# Substitutions in a nanobody against Selenoprotein M

The target is Selenoprotein M from Neoptera, possibly a single domain of it.

Target sequence: MAFKNVIFITLLCTYVAAFTNEDIVSARIESCRGCSLNRLPEVKKFIVEDVPAYDRVEVKYISGAPPELILLGTADNELERLPLSQLNREQCNELLQSKGFPKKNKKSEF

Starting nanobody: DVQLVESGGGLVQPGGSLRLSCAASESISNIFKVAWYRQGPGEQRELVAVIFNDGYIVYADSVKGRFTISRDNAKNMVYLLMSNLRPEDTAVYYCNRSPTGPWGQGTQVTVSS

Modelled complex:
């Protein structure tokens, strides 16, 4: 009796929840500035040193927040929220790039 | 820390045009994005248009082809040029960096015969 309902729920999620990279307009990185981020040096290097090289990606520091990547749609609405705490620096960059945000060459300082 | 102040609202006839201005207290080249929102009578605030620091622009479907967002970095201004205005465009218009506020006073646009 319970087993037949599992397949139905899976199919509904597939039809309703999908978005594509074309729906993603911008991204936000949320994180605390200090304590818990200092325990994640690879993620900290990504946020501090790599994120500035991406267009339409911003950092918002929130006290007590774990590091997360938030993908934003055309209405500035949250499409997806992805934890970064278990990723190394390379994986953070690959994740962001897989969502349609190419890493730019370093720009000259103004 | 950046202050954004709206202006340029008024009374206009249907089919008319109006340009709203958003003045920034510091260089807009350092601002990630600036967006226009509006709130009509009894309605929730909705996104109208956004311009990002790289020049990328997004419009709400309801205003595509009629409204134009632009920026002037030399004057620290973001503009919303509204053309072919309709009564349903009547609202208080806000410019802001974030959908969560804080919100300014806004500027009233009224489209009426």
């Amino acid at each position: 009796m319970a087993f037949k309902n599992v397949i139905f729920i899976t199919l509904l999620c597939t039809y309703v929840a999908a978005f594509t990279n074309e729906d993603i307009v911008s991204a936000r990185i949320e994180s605390c500035r200090g304590c818990s981020l200092n325990r994640l040096p690879e993620v900290k290097k990504f946020i501090v040193e790599d994120v500035p090289a991406y267009d339409r990606v911003e950092v918002k520091y929130i006290s007590g927040a774990p590091p997360e990547l938030i993908l934003l749609g055309t209405a500035d609405n949250e499409l997806e929220r992805l934890p970064l705490s278990q990723l190394n620096r390379e994986q953070c960059n690959e994740l962001l790039q897989s969502k349609g945000f190419p890493k730019k060459n370093k720009k000259s300082e103004f | 820390d950046v202050q954004l102040v709206e202006s340029g609202g008024g009374l206009v006839q249907p089919g008319g045009s109006l340009r709203l201005s958003c003045a920034a207290s510091e260089s807009i080249s350092n601002i990630f994005k600036v967006a226009w929102y509006r709130q009509g009578p009894g309605e929730q605030r909705e996104l109208v248009a956004v311009i990002f620091n790289d020049g990328y622009i997004v419009y709400a479907d309801s205003v595509k082809g009629r409204f134009t967002i632009s920026r002037d970095n030399a004057k620290n201004m973001v503009y919303l040029l509204m053309s072919n205005l309709r009564p349903e465009d009547t609202a208080v218009y806000y410019c802001n960096r974030s959908p969560t506020g804080p919100w300014g006073q806004g500027t009233q646009v009224t489209v009426s015969s």

The target's site combines strand residues V25, S26, V57 and E58 with two loop segments, D55–R56 and T74–D76. Numbering runs sequentially along each chain, without an antibody numbering scheme.

All structures and binding effects here are inferred by computation, not observed. Each trial alters the nanobody and is compared with the parent sequence, the best design so far.

## 1. V58->R

V58->R is a predicted gain for binding. In CDR2, valine and arginine both rest against target V25 and T74, so the contacts do not explain the gain. Arginine's long stem may preserve the packing while its charge suits nearby acidic residues. The substitution enters the parent sequence.

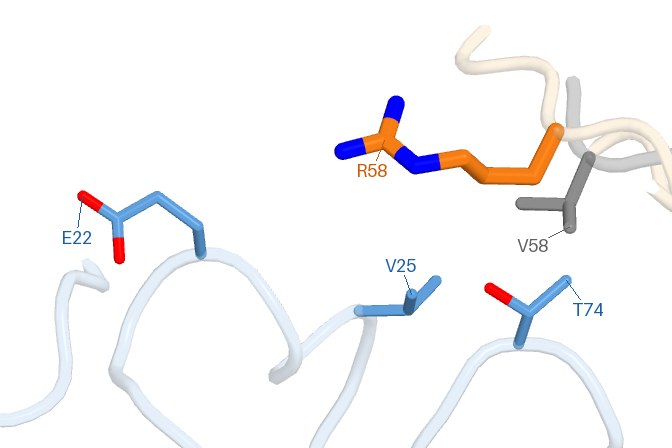
V58->R near target E22, V25 and T74, with the old side chain gray, the new one orange and target residues blue, as in all close-ups. Dashes in these pictures mark polar contacts in a single prediction; the text follows the consensus of the predictions, so the two can differ.

## 2. P99->L

In a word, the prediction for P99->L is worse, and by a wide margin. The CDR3 proline lies against target D76, whereas the leucine variant has no reliable placement. Proline restricts the backbone, which may help position this loop in the current parent.

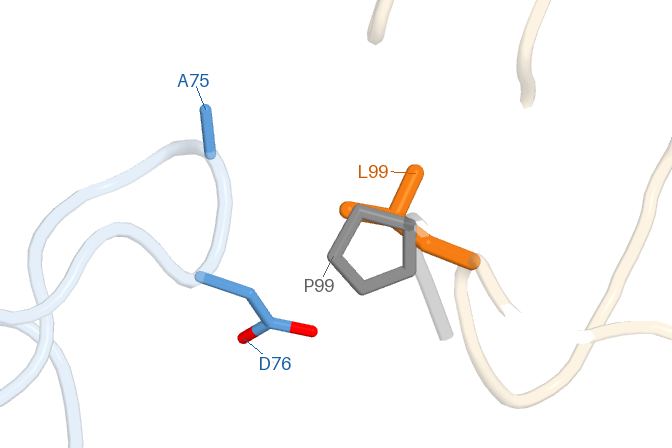
P99->L beside target A75 and D76.

## 3. F32->H

With F32->H applied, binding is expected to be greatly reduced. The CDR1 phenylalanine covers target R56, V57 and E58; with histidine, the docking becomes uncertain. A smaller, more polar ring probably covers this strand edge less well.

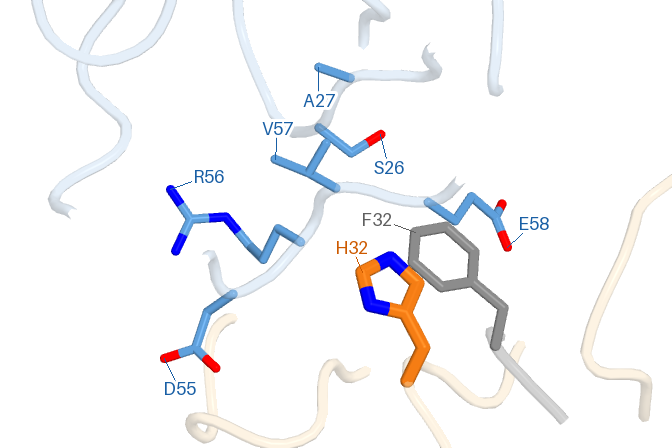
F32->H among target S26, A27 and D55–E58.

## 4. Y56->R

With Y56->R, the binder likely ranks far below the parent sequence. The CDR2 tyrosine contacts target V25 and R56, but the variant yields no dependable complex. Arginine removes the aromatic ring and may put one positive charge beside another.

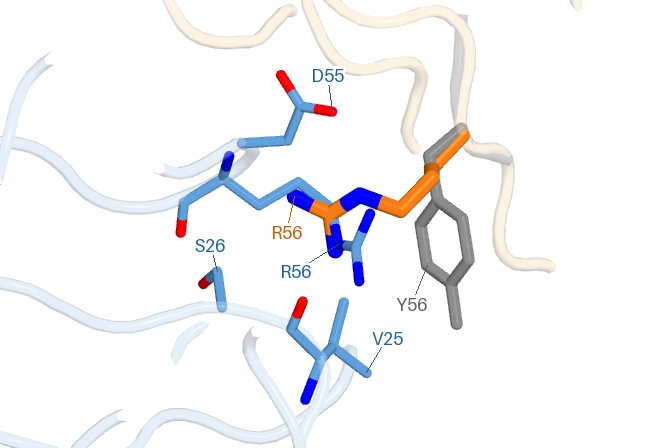
Y56->R, with the variant laid onto the parent's pose, near target V25, S26, D55 and R56.

## 5. Y56->W

Consider Y56->W, which is predicted to worsen binding sharply. Tryptophan is still aromatic, yet no convincing pose remains. Its double ring may fit poorly where tyrosine meets target V25 and R56.

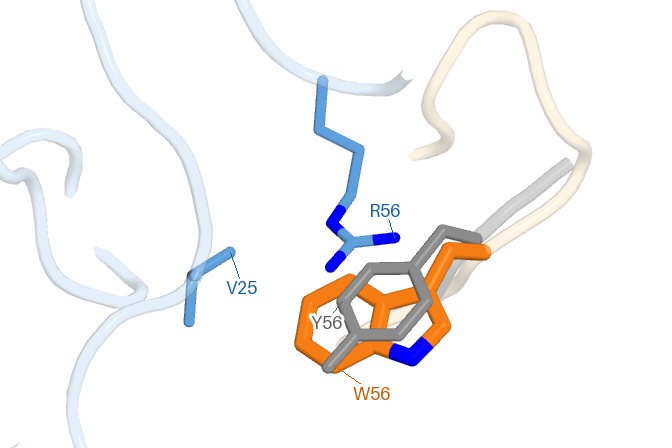
Y56->W next to target V25 and R56.

## 6. F32->S, R58->I, P99->H

Together, F32->S, R58->I and P99->H are a large predicted loss for binding. They disturb contacts with target R56–E58, V25 and T74, and D76, respectively, and the binder's position becomes unclear. Losing the ring at binder position 32 is a plausible cause, but the effects cannot be separated.

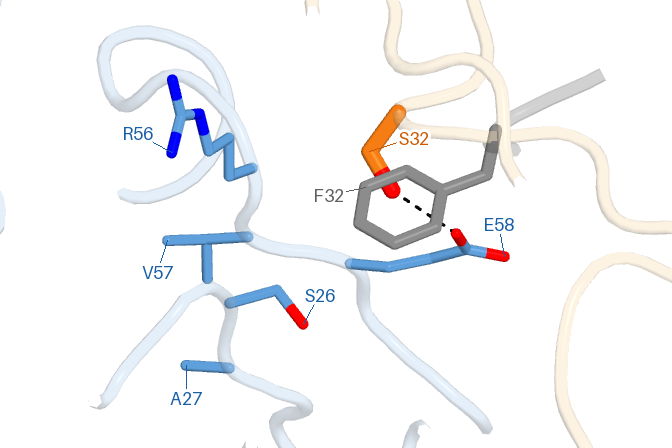
F32->S facing target S26, A27 and R56–E58.

## 7. Y56->E

Summed up, Y56->E is much worse in the prediction. Glutamate could in principle pair with target R56, but the variant finds no credible binding mode. The tyrosine ring's contact with target V25 and R56 seems more useful than a complementary charge.

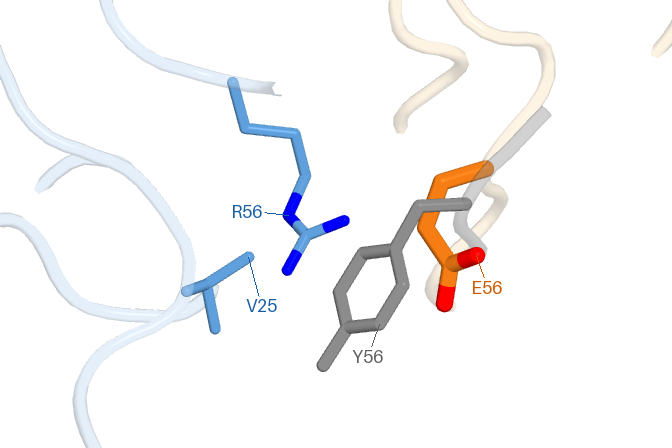
Y56->E alongside target V25 and R56.

## 8. V50->P

With V50->P applied, modelled binding drops steeply. This CDR2 valine only grazes target T74, so that contact hardly explains why the pose becomes unreliable. Proline lacks a backbone NH and may distort the strand that supports the loop.

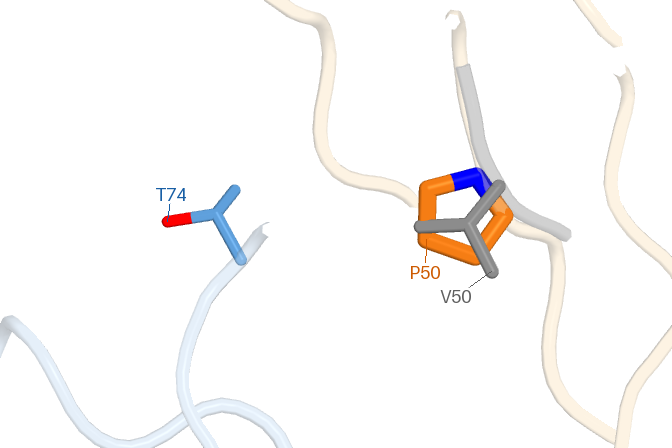
V50->P near target T74.

## 9. F32->Y, F52->M, D54->G

With F32->Y, F52->M and D54->G, the binder is expected to rank far below the parent sequence. No trustworthy pose emerges. The substitutions add a hydroxyl to the ring over target R56–E58, remove the CDR2 ring against target V25, S26 and R56, and delete a salt bridge to target R56. None can be singled out.

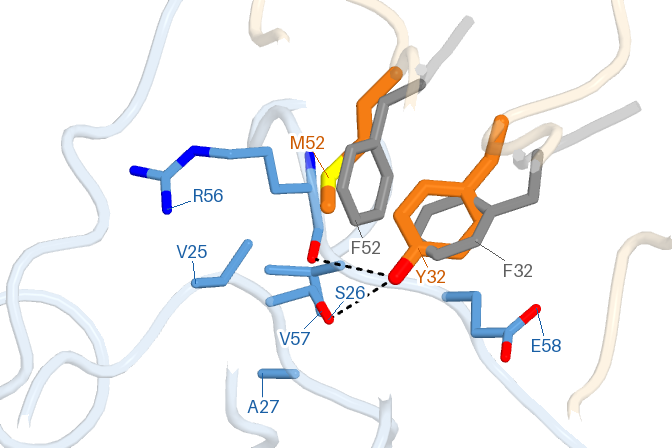
F32->Y and F52->M near target V25–A27 and R56–E58.

## 10. F32->Y, V50->T, P99->N

Consider F32->Y, V50->T and P99->N, which together worsen predicted binding greatly. Each adds polarity, opposite target R56–E58, T74 and D76 respectively, and the complex is left poorly defined. Burying unpaired polar groups could be costly, though no individual substitution is shown to be responsible.

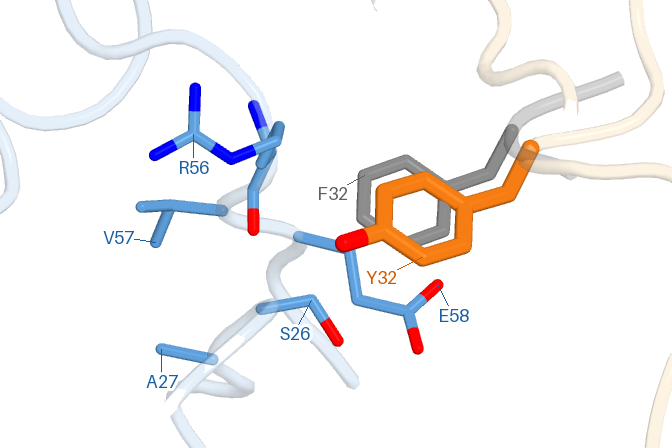
F32->Y opposite target S26, A27 and R56–E58.

## 11. N53->R

N53->R is a computed gain for binding. The CDR2 asparagine makes no lasting contact, whereas arginine hydrogen-bonds to the backbone of target D55. Its length and hydrogen-bond donors probably let it reach a partner that asparagine cannot. R53 joins R58 in the parent sequence.

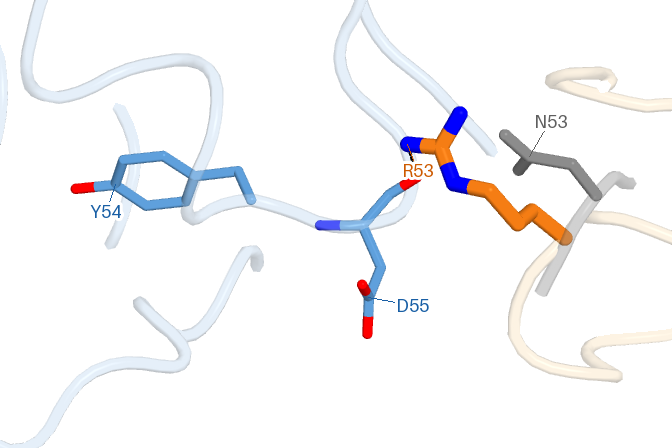
N53->R beside target Y54 and D55.

## 12. P99->Y

The short verdict on P99->Y is much worse, as predicted. Tyrosine lies against target D76 just as proline does, so the contacts leave the drop unexplained. In this parent, the ring may not repay the loss of proline's rigidity.

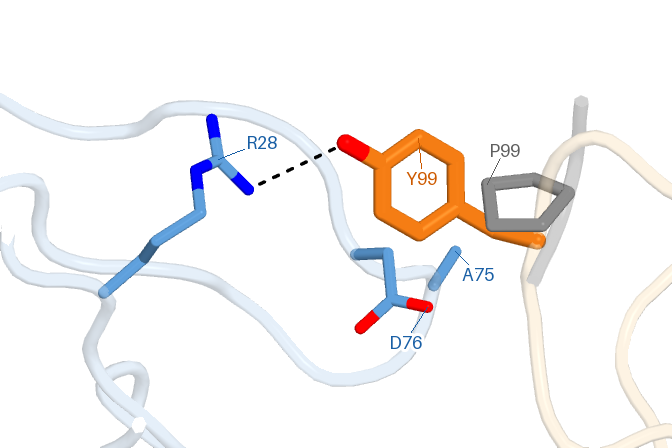
P99->Y near target R28, A75 and D76.

## 13. D54->G

With D54->G applied, predicted binding is roughly maintained. The CDR2 aspartate forms a salt bridge with target R56 but also sits close to the like charge of target D55. Glycine only brushes D55, so losing both attraction and repulsion may balance out. Binder L47, Y56 and R58 also lose their packing against target A75, V25 and T74, respectively. The parent keeps D54.

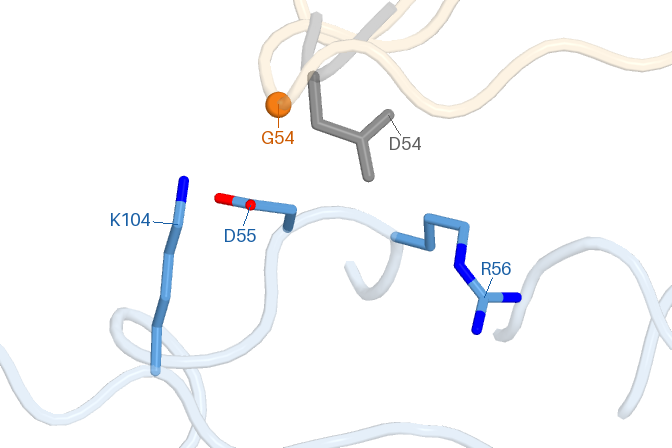
D54->G near target D55, R56 and K104.

## 14. R53->Y

With R53->Y, the binder likely ranks well below the parent sequence. Arginine's hydrogen bond to the backbone of target D55 gives way to an uncertain pose. The rigid, uncharged ring may be unable to make the same approach.

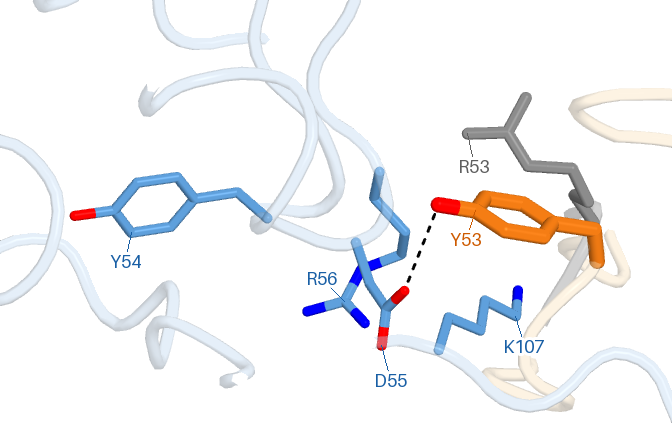
R53->Y among target Y54, D55, R56 and K107.

## 15. V34->I, D54->G, P99->Y

Consider V34->I, D54->G and P99->Y, which together are predicted to improve binding greatly. Binder G54 makes backbone hydrogen bonds to target D55 and K104, and binder G55 and Y56 gain backbone bonds to D55 too. In CDR3, Y99 lies against target A75 and D76 and forms a backbone hydrogen bond with D76. Binder F32 adds contact with target S26, while the three packing contacts lost in trial 13 are lost again.

Neither valine nor isoleucine at CDR1 position 34 contacts the target steadily, so any effect is probably indirect. Alone, D54->G is neutral and P99->Y strongly unfavorable, suggesting that the substitutions cooperate to seat the loops closer to the target. All three enter the parent sequence.

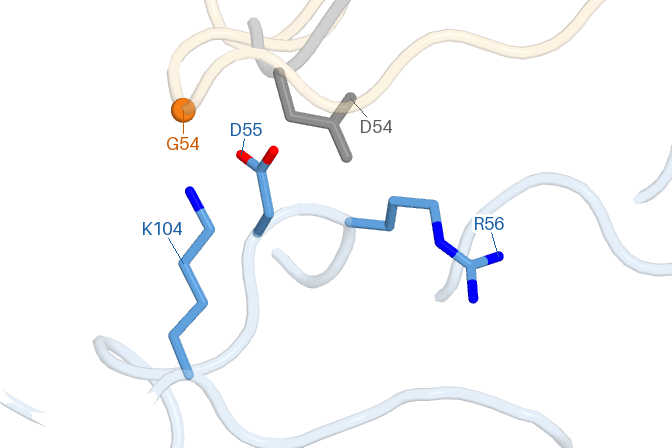
D54->G with target D55, R56 and K104.

## 16. G54->D, R58->K, Y99->P

G54->D, R58->K and Y99->P amount to a large predicted loss for binding. The pose shifts. Aspartate regains its salt bridge to target R56, but also its repulsion with D55, and binder positions 54–56 lose their backbone bonds. Lysine retains contact with target V25 but lacks the hydrogen bonds that the parent's R58 makes to the backbone of target E22 and I24.

Proline touches only target D76. Binder L47 recovers target A75, while F32 loses S26. The lost hydrogen bonds plausibly matter, but no single substitution is isolated.

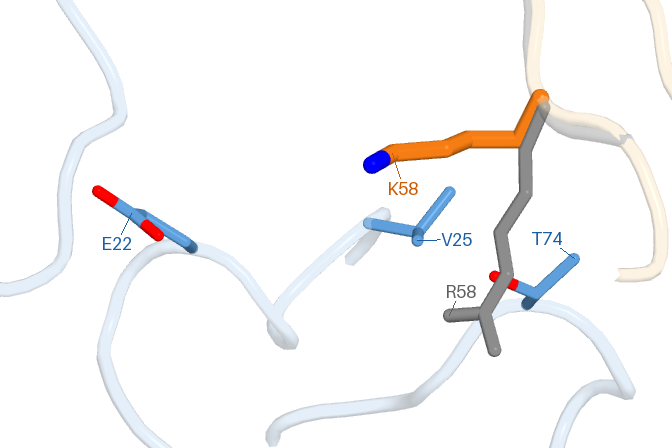
R58->K, with the old binder laid onto the new pose, near target E22, V25 and T74.

## 17. G54->Y

In a word, the prediction for G54->Y is neutral. Tyrosine keeps the backbone hydrogen bond to target D55 and rests against that residue, though the bond to target K104 disappears. Glycine's small size therefore seems unnecessary, and an uncharged residue that preserves the D55 bond may suffice. The parent keeps G54.

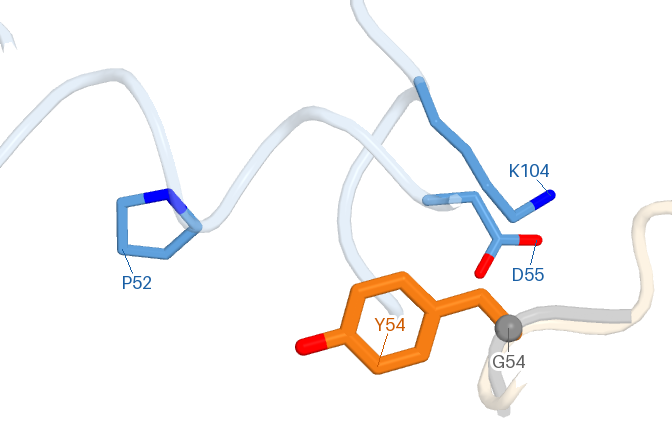
G54->Y near target P52, D55 and K104.

## 18. Y56->F

With Y56->F applied, binding is presumably maintained. Both residues lie against target D55 and R56 and make a backbone hydrogen bond to D55. The hydroxyl appears dispensable, consistent with a preference for a single six-membered ring. The parent keeps Y56.

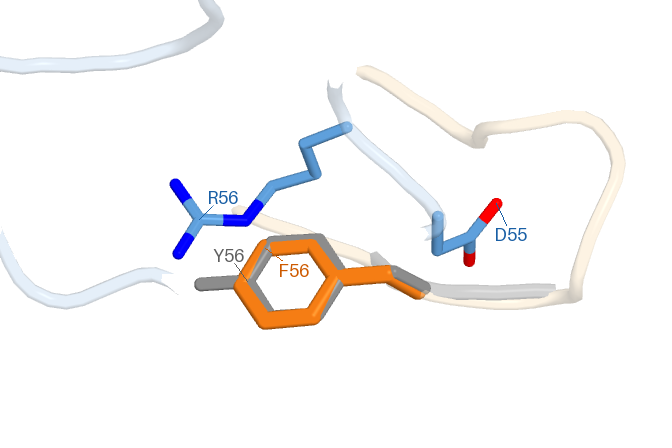
Y56->F against target D55 and R56.

## 19. Y99->P

With Y99->P, the binder is predicted to rank far below the parent sequence. Proline still touches target D76, but loses the contact with A75 and the backbone hydrogen bond, which it has no NH to donate. Farther away, binder F32 loses target S26, and binder G54 and G55 lose their bonds to target D55. This isolates Y99 as important in this background, where it seems to support the seating of the other loops. The parent is unchanged.

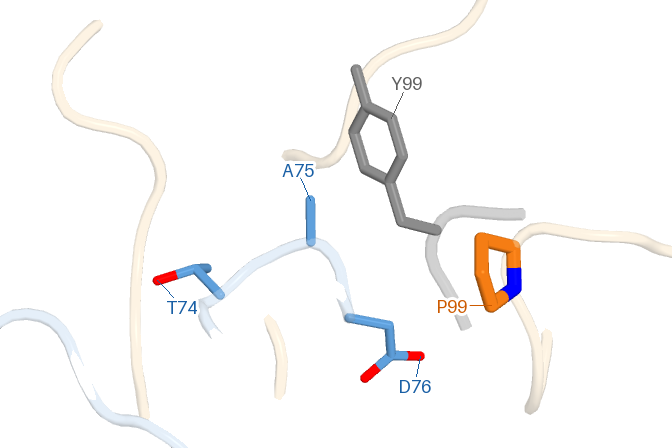
Y99->P beside target T74, A75 and D76.

## The final design and what the target favors

The best design is that of trial 15, carrying V34->I, N53->R, D54->G, V58->R and P99->Y. It is predicted to bind far better than the starting nanobody, with a confidently modelled interface.

Final sequence: DVQLVESGGGLVQPGGSLRLSCAASESISNIFKIAWYRQGPGEQRELVAVIFRGGYIRYADSVKGRFTISRDNAKNMVYLLMSNLRPEDTAVYYCNRSYTGPWGQGTQVTVSS

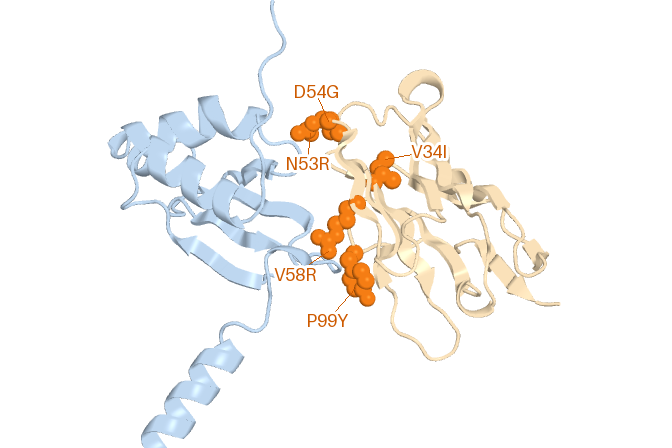
The whole final complex, with the target pale blue, the binder pale orange and side chains that differ from the start as orange spheres.

The predictions favor aromatic rings around target R56: phenylalanine at binder position 32, and tyrosine or phenylalanine at 56. Binder F52 adds a ring against target V25, S26 and R56, although it is never varied alone. At binder position 54, uncharged glycine or tyrosine is compatible with backbone hydrogen bonding to target D55.

Arginine is favored at binder position 58, where it spans target V25 and bonds to the backbone of E22 and I24. It is also favored at 53, though its contact is not evident in the final complex. Target D76 is held by a salt bridge from binder K33 and by Y99, whose predicted benefit appears only alongside I34 and G54.

The predictions disfavor histidine at binder position 32, proline at 50, tyrosine at 53, and arginine, glutamate or tryptophan at 56. At 99, leucine is disfavored in the early design, and proline once I34 and G54 are in place.